# Designing a minibinder for a SpoIIAA-like protein

The target is a SpoIIAA-like protein from Microbulbifer.

Target sequence: MKYKITWEKKLVCVDYFGEVTNKDIETAHFELNGDDRFYACDYLILNASECDLSAVSVPGLFRVIGTDLGATRTNQTLKVAMVTTSSINIERIKEYIERNRALNTPWEFKMLPSVEEAKKWFGV

Starting binder: NPRIARLVHRNTMNVVYAVPRITDKNTEEIKKHLEKFLDEVEGAGPEEAAKLGKKFVDEAEETVLQDLADLPELVKIVIGGIQFLVDFQIANN

Co-folded model of the target and the binder:
């Protein structure tokens, strides 16, 4: 499996591994957005530090961003940290952030170099 | 799978409920189609959600709003979300 979801009280982390496809991300986000615990989260980590996003296409991200748009109805206060240092991953994640901002989603997005930096940003 | 159908139904409506945040000047016609679609999905319930979603996507591709390549990117994202939910429910029936 290309991802693992870990739930805490107010924090959920999705860790991606290996060569990640658009379908892997779509499936992870559907699982995440559909879980009853999602409404109570303040913080989301999308951890791409151990994966390769070079196979992810921008048009393919539209499906994920569309379902996330719906998820903002369930949770309007989320801070989303996307974790990577890879230039390829940075490029793909930037496309995801830009589209979410263009939709005026209420979530706050930051790209950060580590889970530790993400937790510092959250104040946890 | 009744749980998946309920999640798809809820998530489809939530995507459309978020549409008013789309402020692109060329979106008023698609917003009208989405409002009609929302009414249909709410009235029909979970078992019809994927069928109605597919109908909506097919009609959106055939409209005078032109092919998907000419639609504002924000509209493509909404259609993409609905299409994903349709595909997910079909694959898990």
């Amino acid at each position: 499996m290309k991802y693992k979801i870990t739930w805490e009280k107010k924090l959920v982390c999705v860790d991606y591994f290996g060569e990640v496809t658009n379908k892997d991300i779509e499936t992870a986000h559907f699982e995440l957005n559909g879980d009853d615990r999602f409404y109570a989260c303040d913080y989301l980590i999308l951890n791409a530090s151990e994966c390769d996003l070079s196979a992810v296409s921008v048009p393919g991200l539209f499906r994920v961003i569309g379902t996330d748009l719906g998820a903002t109805r369930t949770n309007q206060t989320l801070k989303v940290a996307m974790v990577t240092t890879s230039s390829i991953n940075i490029e793909r994640i930037k496309e995801y952030i830009e589209r979410n901002r263009a939709l005026n989603t209420p979530w706050e997005f930051k790209m950060l170099p580590s889970v530790e930096e993400a937790k510092k940003w959250f104040g946890v | 799978n009744p749980r998946i159908a309920r999640l798809v139904h809820r998530n489809t409506m939530n995507v459309v409920y978020a549409v008013p945040r789309i402020t692109d000047k060329n979106t008023e016609e698609i917003k009208k189609h989405l409002e009609k679609f929302l009414d249909e999905v709410e009235g029909a319930g979970p078992e019809e959600a994927a069928k109605l979603g597919k109908k909506f996507v097919d009609e959106a591709e055939e409209t005078v709003l032109q092919d998907l390549a000419d639609l504002p990117e924000l509209v493509k994202i909404v259609i993409g979300g609905i299409q994903f939910l349709v595909d997910f429910q079909i694959a898990n029936n």

Every structure here is computed, and every statement about binding is a prediction drawn from a modelled interface, not a measurement.

## Helix 4 and its neighbours

L74F+L85D gives weaker predicted binding than the starting binder, which remains the reference. Both changes lie in binder helix 4. Leu74 rests against target Ala102 and Leu103, whereas Phe74 keeps only Leu103. Asp85 trades the leucine's contact with target Phe30 for a hydrogen bond to target Thr67. That bond may not repay the lost nonpolar contact, though either change could be responsible.

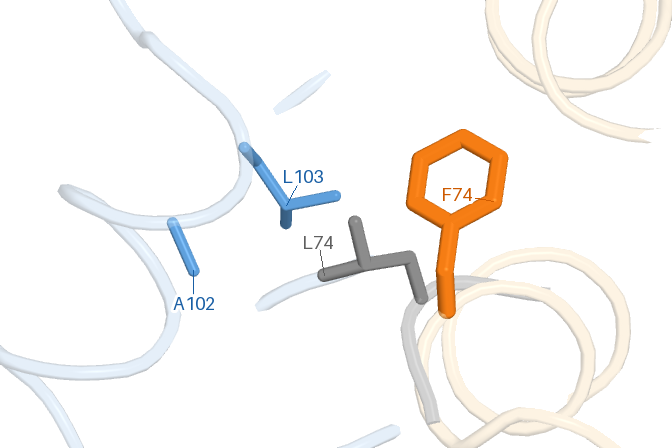
L74F beside target Ala102 and Leu103, with the old side chain gray, the new one orange and target residues blue. Each close-up shows one of several predicted models, with close polar atoms joined by dashes; a bond that most other predictions lack is treated as absent in the text.

With D87E+F88Y, predicted binding is much weaker. In the reference, helix 4 pairs Asp87 with target Arg63 in a salt bridge and sets Phe88 against target Phe30. The variant cannot be placed reliably, so its contacts are unknown. A longer acid might misalign the bridge, or the tyrosine hydroxyl might suit the nonpolar patch poorly.

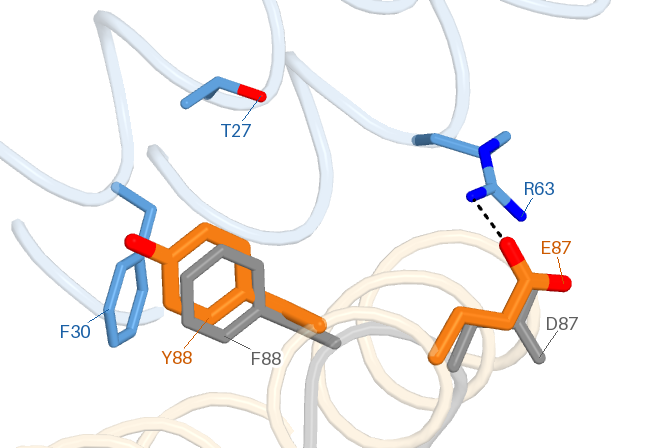
D87E and F88Y with target Thr27, Phe30 and Arg63.

Y17V+Q83E weakens predicted binding sharply and leaves the binding mode uncertain. Tyr17 in helix 1 lies against target Arg73, and valine offers neither its reach nor its flat ring. Gln83 in helix 4 only grazes target Arg63. An acid there might seem attractive, but the pair shows no benefit.

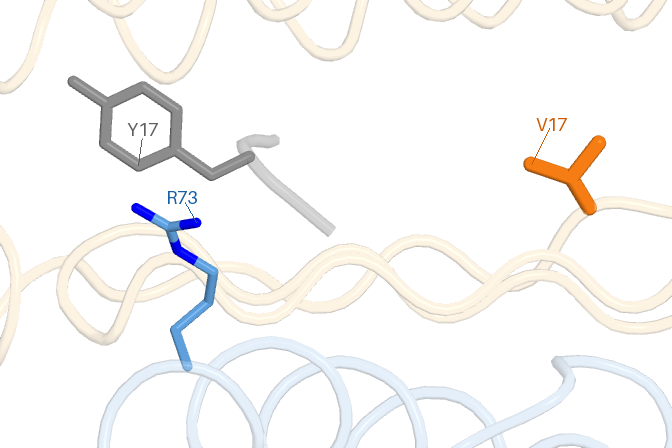
Y17V near target Arg73, with the variant overlaid on the reference pose.

Predicted binding is also far weaker for R3E+F88G, which has no dependable placement. Arg3 in helix 1 only brushes target Gly34. Glycine at 88 removes the ring that meets target Phe30 and tends to loosen a helix, making it a plausible but unproven cause.

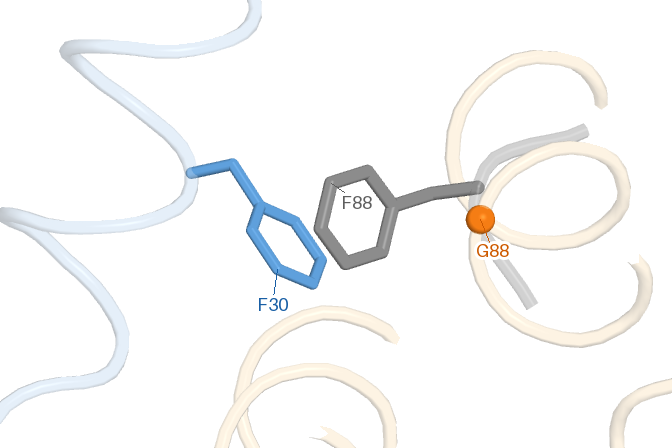
F88G beside target Phe30.

R21K+L85I comes out much weaker in predicted binding, with an unresolved pose. The binder's loop residue Arg21 lightly touches target Thr72 and the stretch from Leu103 to Pro106, while Leu85 meets target Phe30. Charge and hydrophobicity are preserved, so shape may matter: lysine lacks the broad guanidinium group, and isoleucine branches closer to the backbone.

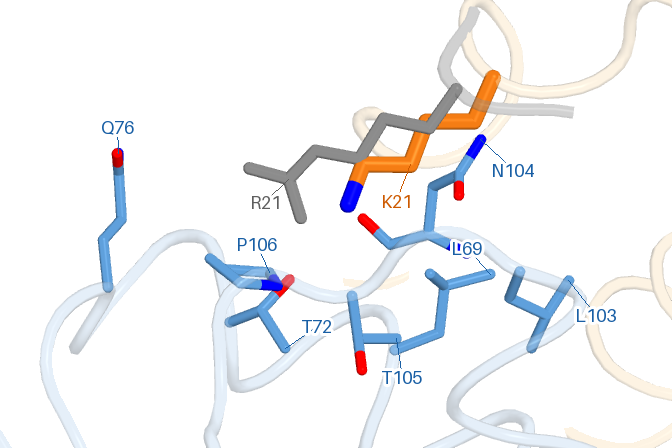
R21K near target Leu69, Thr72 and Leu103 to Pro106, with the variant overlaid on the reference pose.

For G80W+Q83E, predicted binding drops steeply and no convincing complex emerges. Gly80 in helix 4 sits just within reach of target Phe62 and Arg63, so tryptophan may be too large for the gap. Q83E, also near Arg63, has now appeared in two much weaker designs and could share the blame.

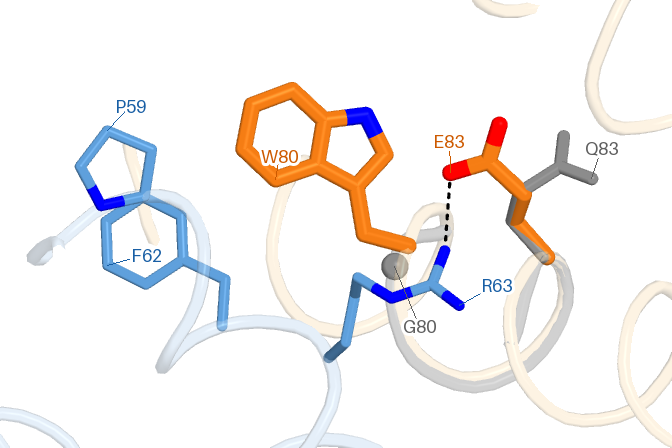
G80W and Q83E with target Pro59, Phe62 and Arg63.

I22F+F84K makes predicted binding much weaker, and the pose is in doubt. The binder's loop residue Ile22 has no persistent contact with the target, but Phe84 nestles among target Glu26, Phe30, Arg63 and Thr67. Lysine would bring a positive charge into this partly nonpolar site, close to Arg63, which is probably costly.

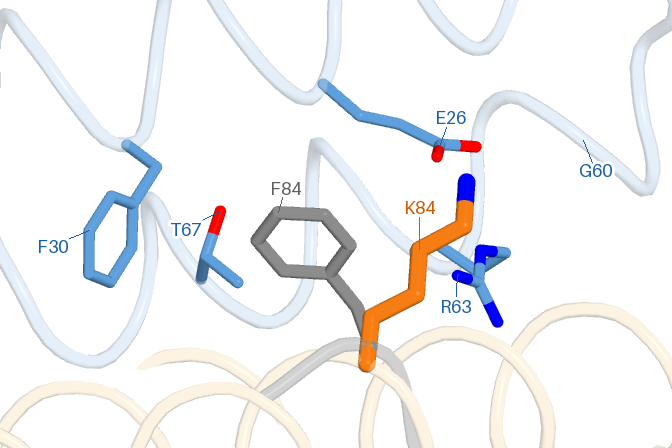
F84K among target Glu26, Phe30, Gly60, Arg63 and Thr67, with the variant overlaid on the reference pose.

## Helix 1 and the following loop

R21E alone is enough to make predicted binding far weaker, with no trustworthy pose. The arginine's faint contacts around target Thr72 and Leu103 to Pro106 do not explain so large an effect. Since the charge-preserving lysine also appears in a much weaker design, something particular to arginine may be involved.

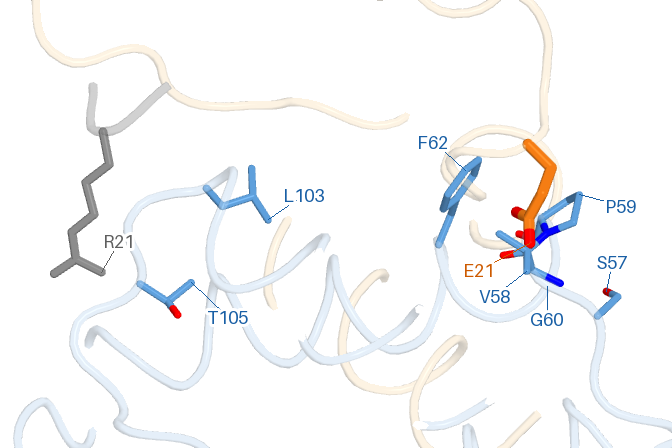
R21E with target Ser57 to Gly60, Phe62, Leu103 and Thr105, with the variant overlaid on the reference pose.

Much weaker predicted binding follows N14K+A18S, and the arrangement of the complex is unclear. In helix 1, Asn14 fits against target Gly70 and Arg73, and Ala18 against target Leu69. Lysine could crowd the first site and repel Arg73, while serine puts a polar group against a leucine.

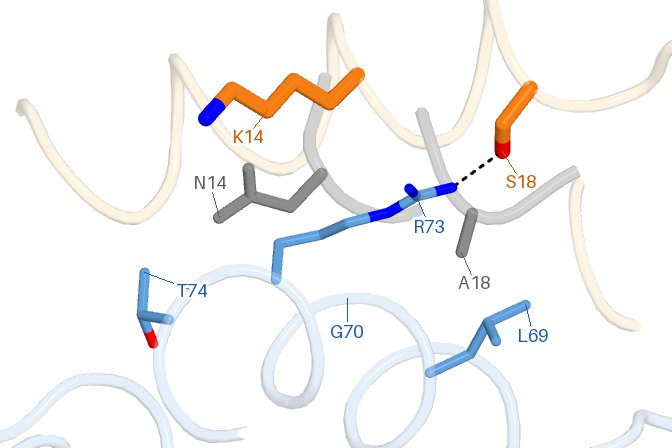
N14K and A18S with target Leu69, Gly70, Arg73 and Thr74.

N14R+L74P likewise leaves predicted binding far weaker and the pose unsettled. Position 14 again carries a long positive side chain toward target Arg73. Proline, however, could distort helix 4 where Leu74 meets target Ala102 and Leu103, so the two effects cannot be separated.

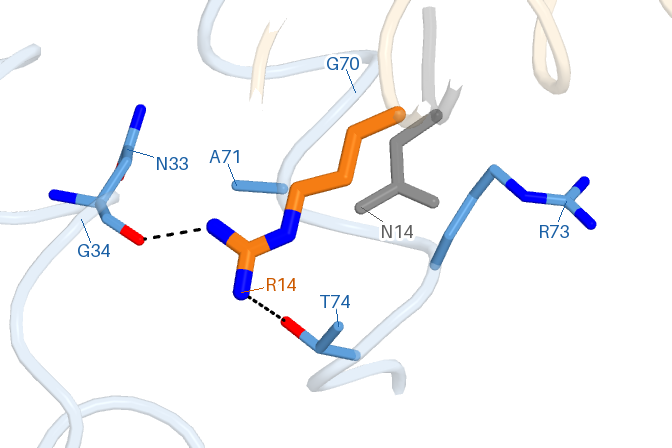
N14R with target Asn33, Gly34, Gly70, Ala71, Arg73 and Thr74.

## Along helix 4

E73K weakens predicted binding greatly on its own, and the variant finds no reliable placement. Binder Glu73 lies against target Phe62 and Arg99 and forms a salt bridge with the latter. Lysine cannot make that bridge and would face a like charge, suggesting that the acid is important.

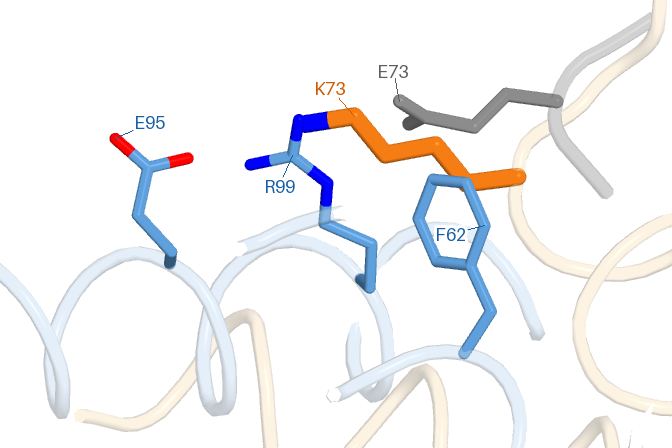
E73K near target Phe62, Glu95 and Arg99, with the variant overlaid on the reference pose.

With F84M+F88I, predicted binding is stronger, and this design becomes the reference. Met84 keeps target Glu26, Arg63 and Thr67 as neighbours, giving up Phe30 and reaching Val64. Ile88 still meets Phe30, which now also touches Ile4 and Leu7 of binder helix 1. Binder Leu74 loses its contact with target Ala102.

Replacing two rings with slimmer nonpolar side chains may let both helices close around target Phe30. The gain belongs to the pair, since neither change is tested alone.

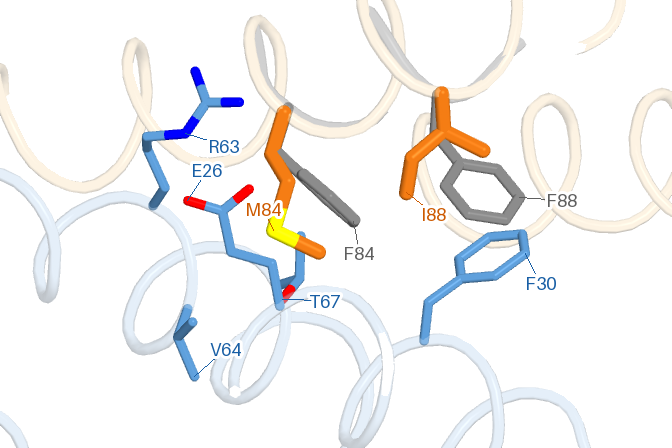
F84M and F88I with target Glu26, Phe30, Arg63, Val64 and Thr67.

Against this new reference, E73L+M84E has much weaker predicted binding and an uncertain pose. Leucine cannot form the salt bridge to target Arg99, and Glu84 would place an acid near target Glu26 and the nonpolar Val64. Both charges tried at 84 now accompany large losses, though always alongside another change.

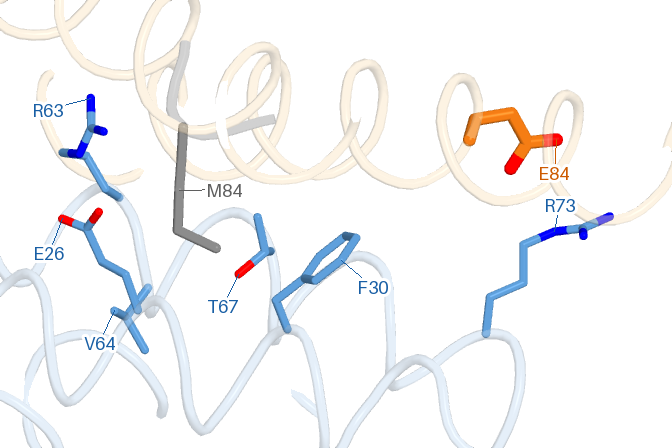
M84E with target Glu26, Phe30, Arg63, Val64, Thr67 and Arg73, with the variant overlaid on the reference pose.

## The loops and the middle helices

Predicted binding falls a long way with R21Y+D87G, which yields no credible pose. In the reference, binder Arg21 skims target Leu69, Thr72 and Pro106, and Asp87 pairs with target Arg63. Glycine removes that salt bridge, while tyrosine alters a loop position already shown to be sensitive. Either could account for the loss.

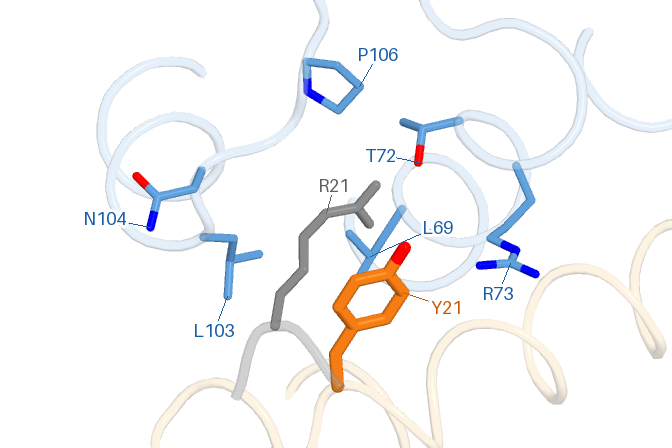
R21Y with target Leu69, Thr72, Arg73, Leu103, Asn104 and Pro106.

K32Q+A69G strengthens predicted binding and is carried forward as the reference. Neither binder position, 32 in helix 2 or 69 in a loop, keeps in contact with the target before or after. Elsewhere, binder Ile22 gains a contact with target Leu103, and Leu74 regains Ala102. A more flexible loop could let the nearby end of helix 4 settle differently, but this is only an inference from a paired change.

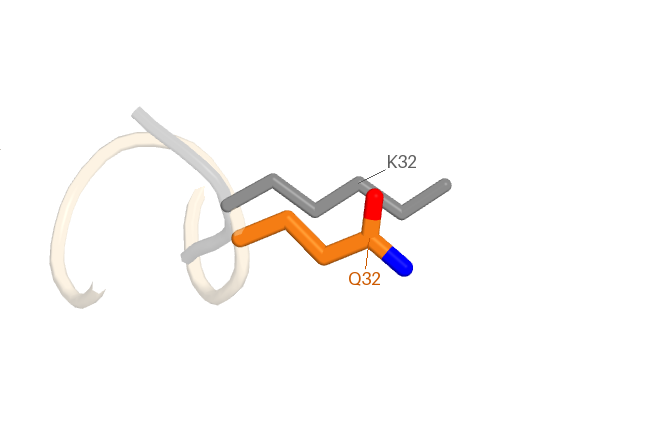
K32Q, with no target residue close enough to be drawn.

A50K gives much stronger predicted binding and is kept. Position 50 in helix 3 makes no lasting contact with the target as either alanine or lysine. The interface even loses a hydrogen bond from binder Arg21 to target Thr72, the contact of Ile22 with target Leu103, and the close packing of Glu73 against target Arg99, although their salt bridge survives. These contacts do not explain the gain, which might instead come through the binder's fold or overall charge.

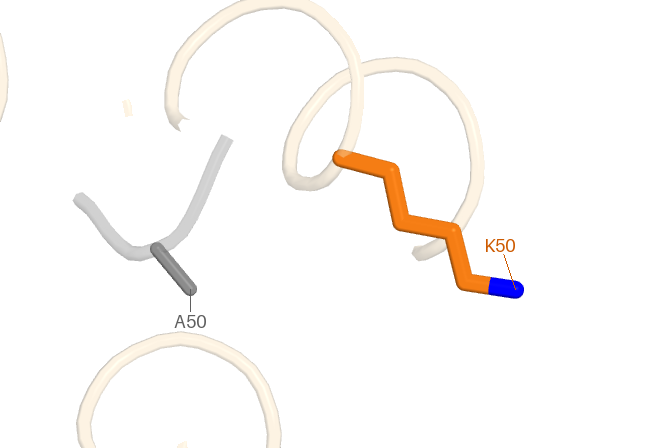
A50K, with the previous binder overlaid on the new pose and no target residue close enough to be drawn.

## What the target wants from a binder

The best design combines K32Q+A50K+A69G+F84M+F88I. Its predicted binding is much stronger than that of the starting binder, and its interface is modelled with confidence.

Final binder: NPRIARLVHRNTMNVVYAVPRITDKNTEEIKQHLEKFLDEVEGAGPEEAKKLGKKFVDEAEETVLQDLGDLPELVKIVIGGIQMLVDIQIANN

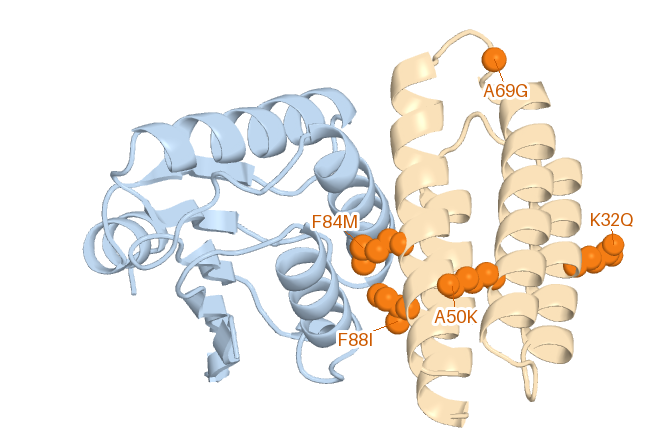
The whole final complex, with the target pale blue, the binder pale orange and side chains that differ from the start as orange spheres.

The predictions favor binder helices 1 and 4 lying across the target's helical face. Target Phe30 is surrounded by aliphatic side chains from binder Ile4, Leu7, Val8, Leu85 and Ile88. Binder Met84 occupies the adjoining site among target Glu26, Arg63, Val64 and Thr67, and Ile77 covers target Phe62, Ile65 and Leu103, with Lys76 also against Phe62. Methionine at 84 together with isoleucine at 88 is preferred to two phenylalanines.

Acids at binder positions 73 and 87 pair with target Arg99 and Arg63, and the evidence is most direct for Glu73. Along helix 1, the favored arrangement keeps compact Asn14, Val15 and Ala18 against target Gly70, Gly66 and Leu69, respectively, and the ring of Tyr17 against target Arg73. Binder Arg3 and Arg10 form hydrogen bonds to the backbone of target Gly34 and Asn33.

The predictions argue most clearly against lysine at binder position 73 and glutamate at 21, each tested alone. Paired changes also suggest avoiding charge at 84, long positive side chains at 14, bulk at 80, and glycine or proline in place of helix 4 contact residues. Positions away from the interface are worth exploring too, since the large predicted gain from Lys50 comes without any direct contact.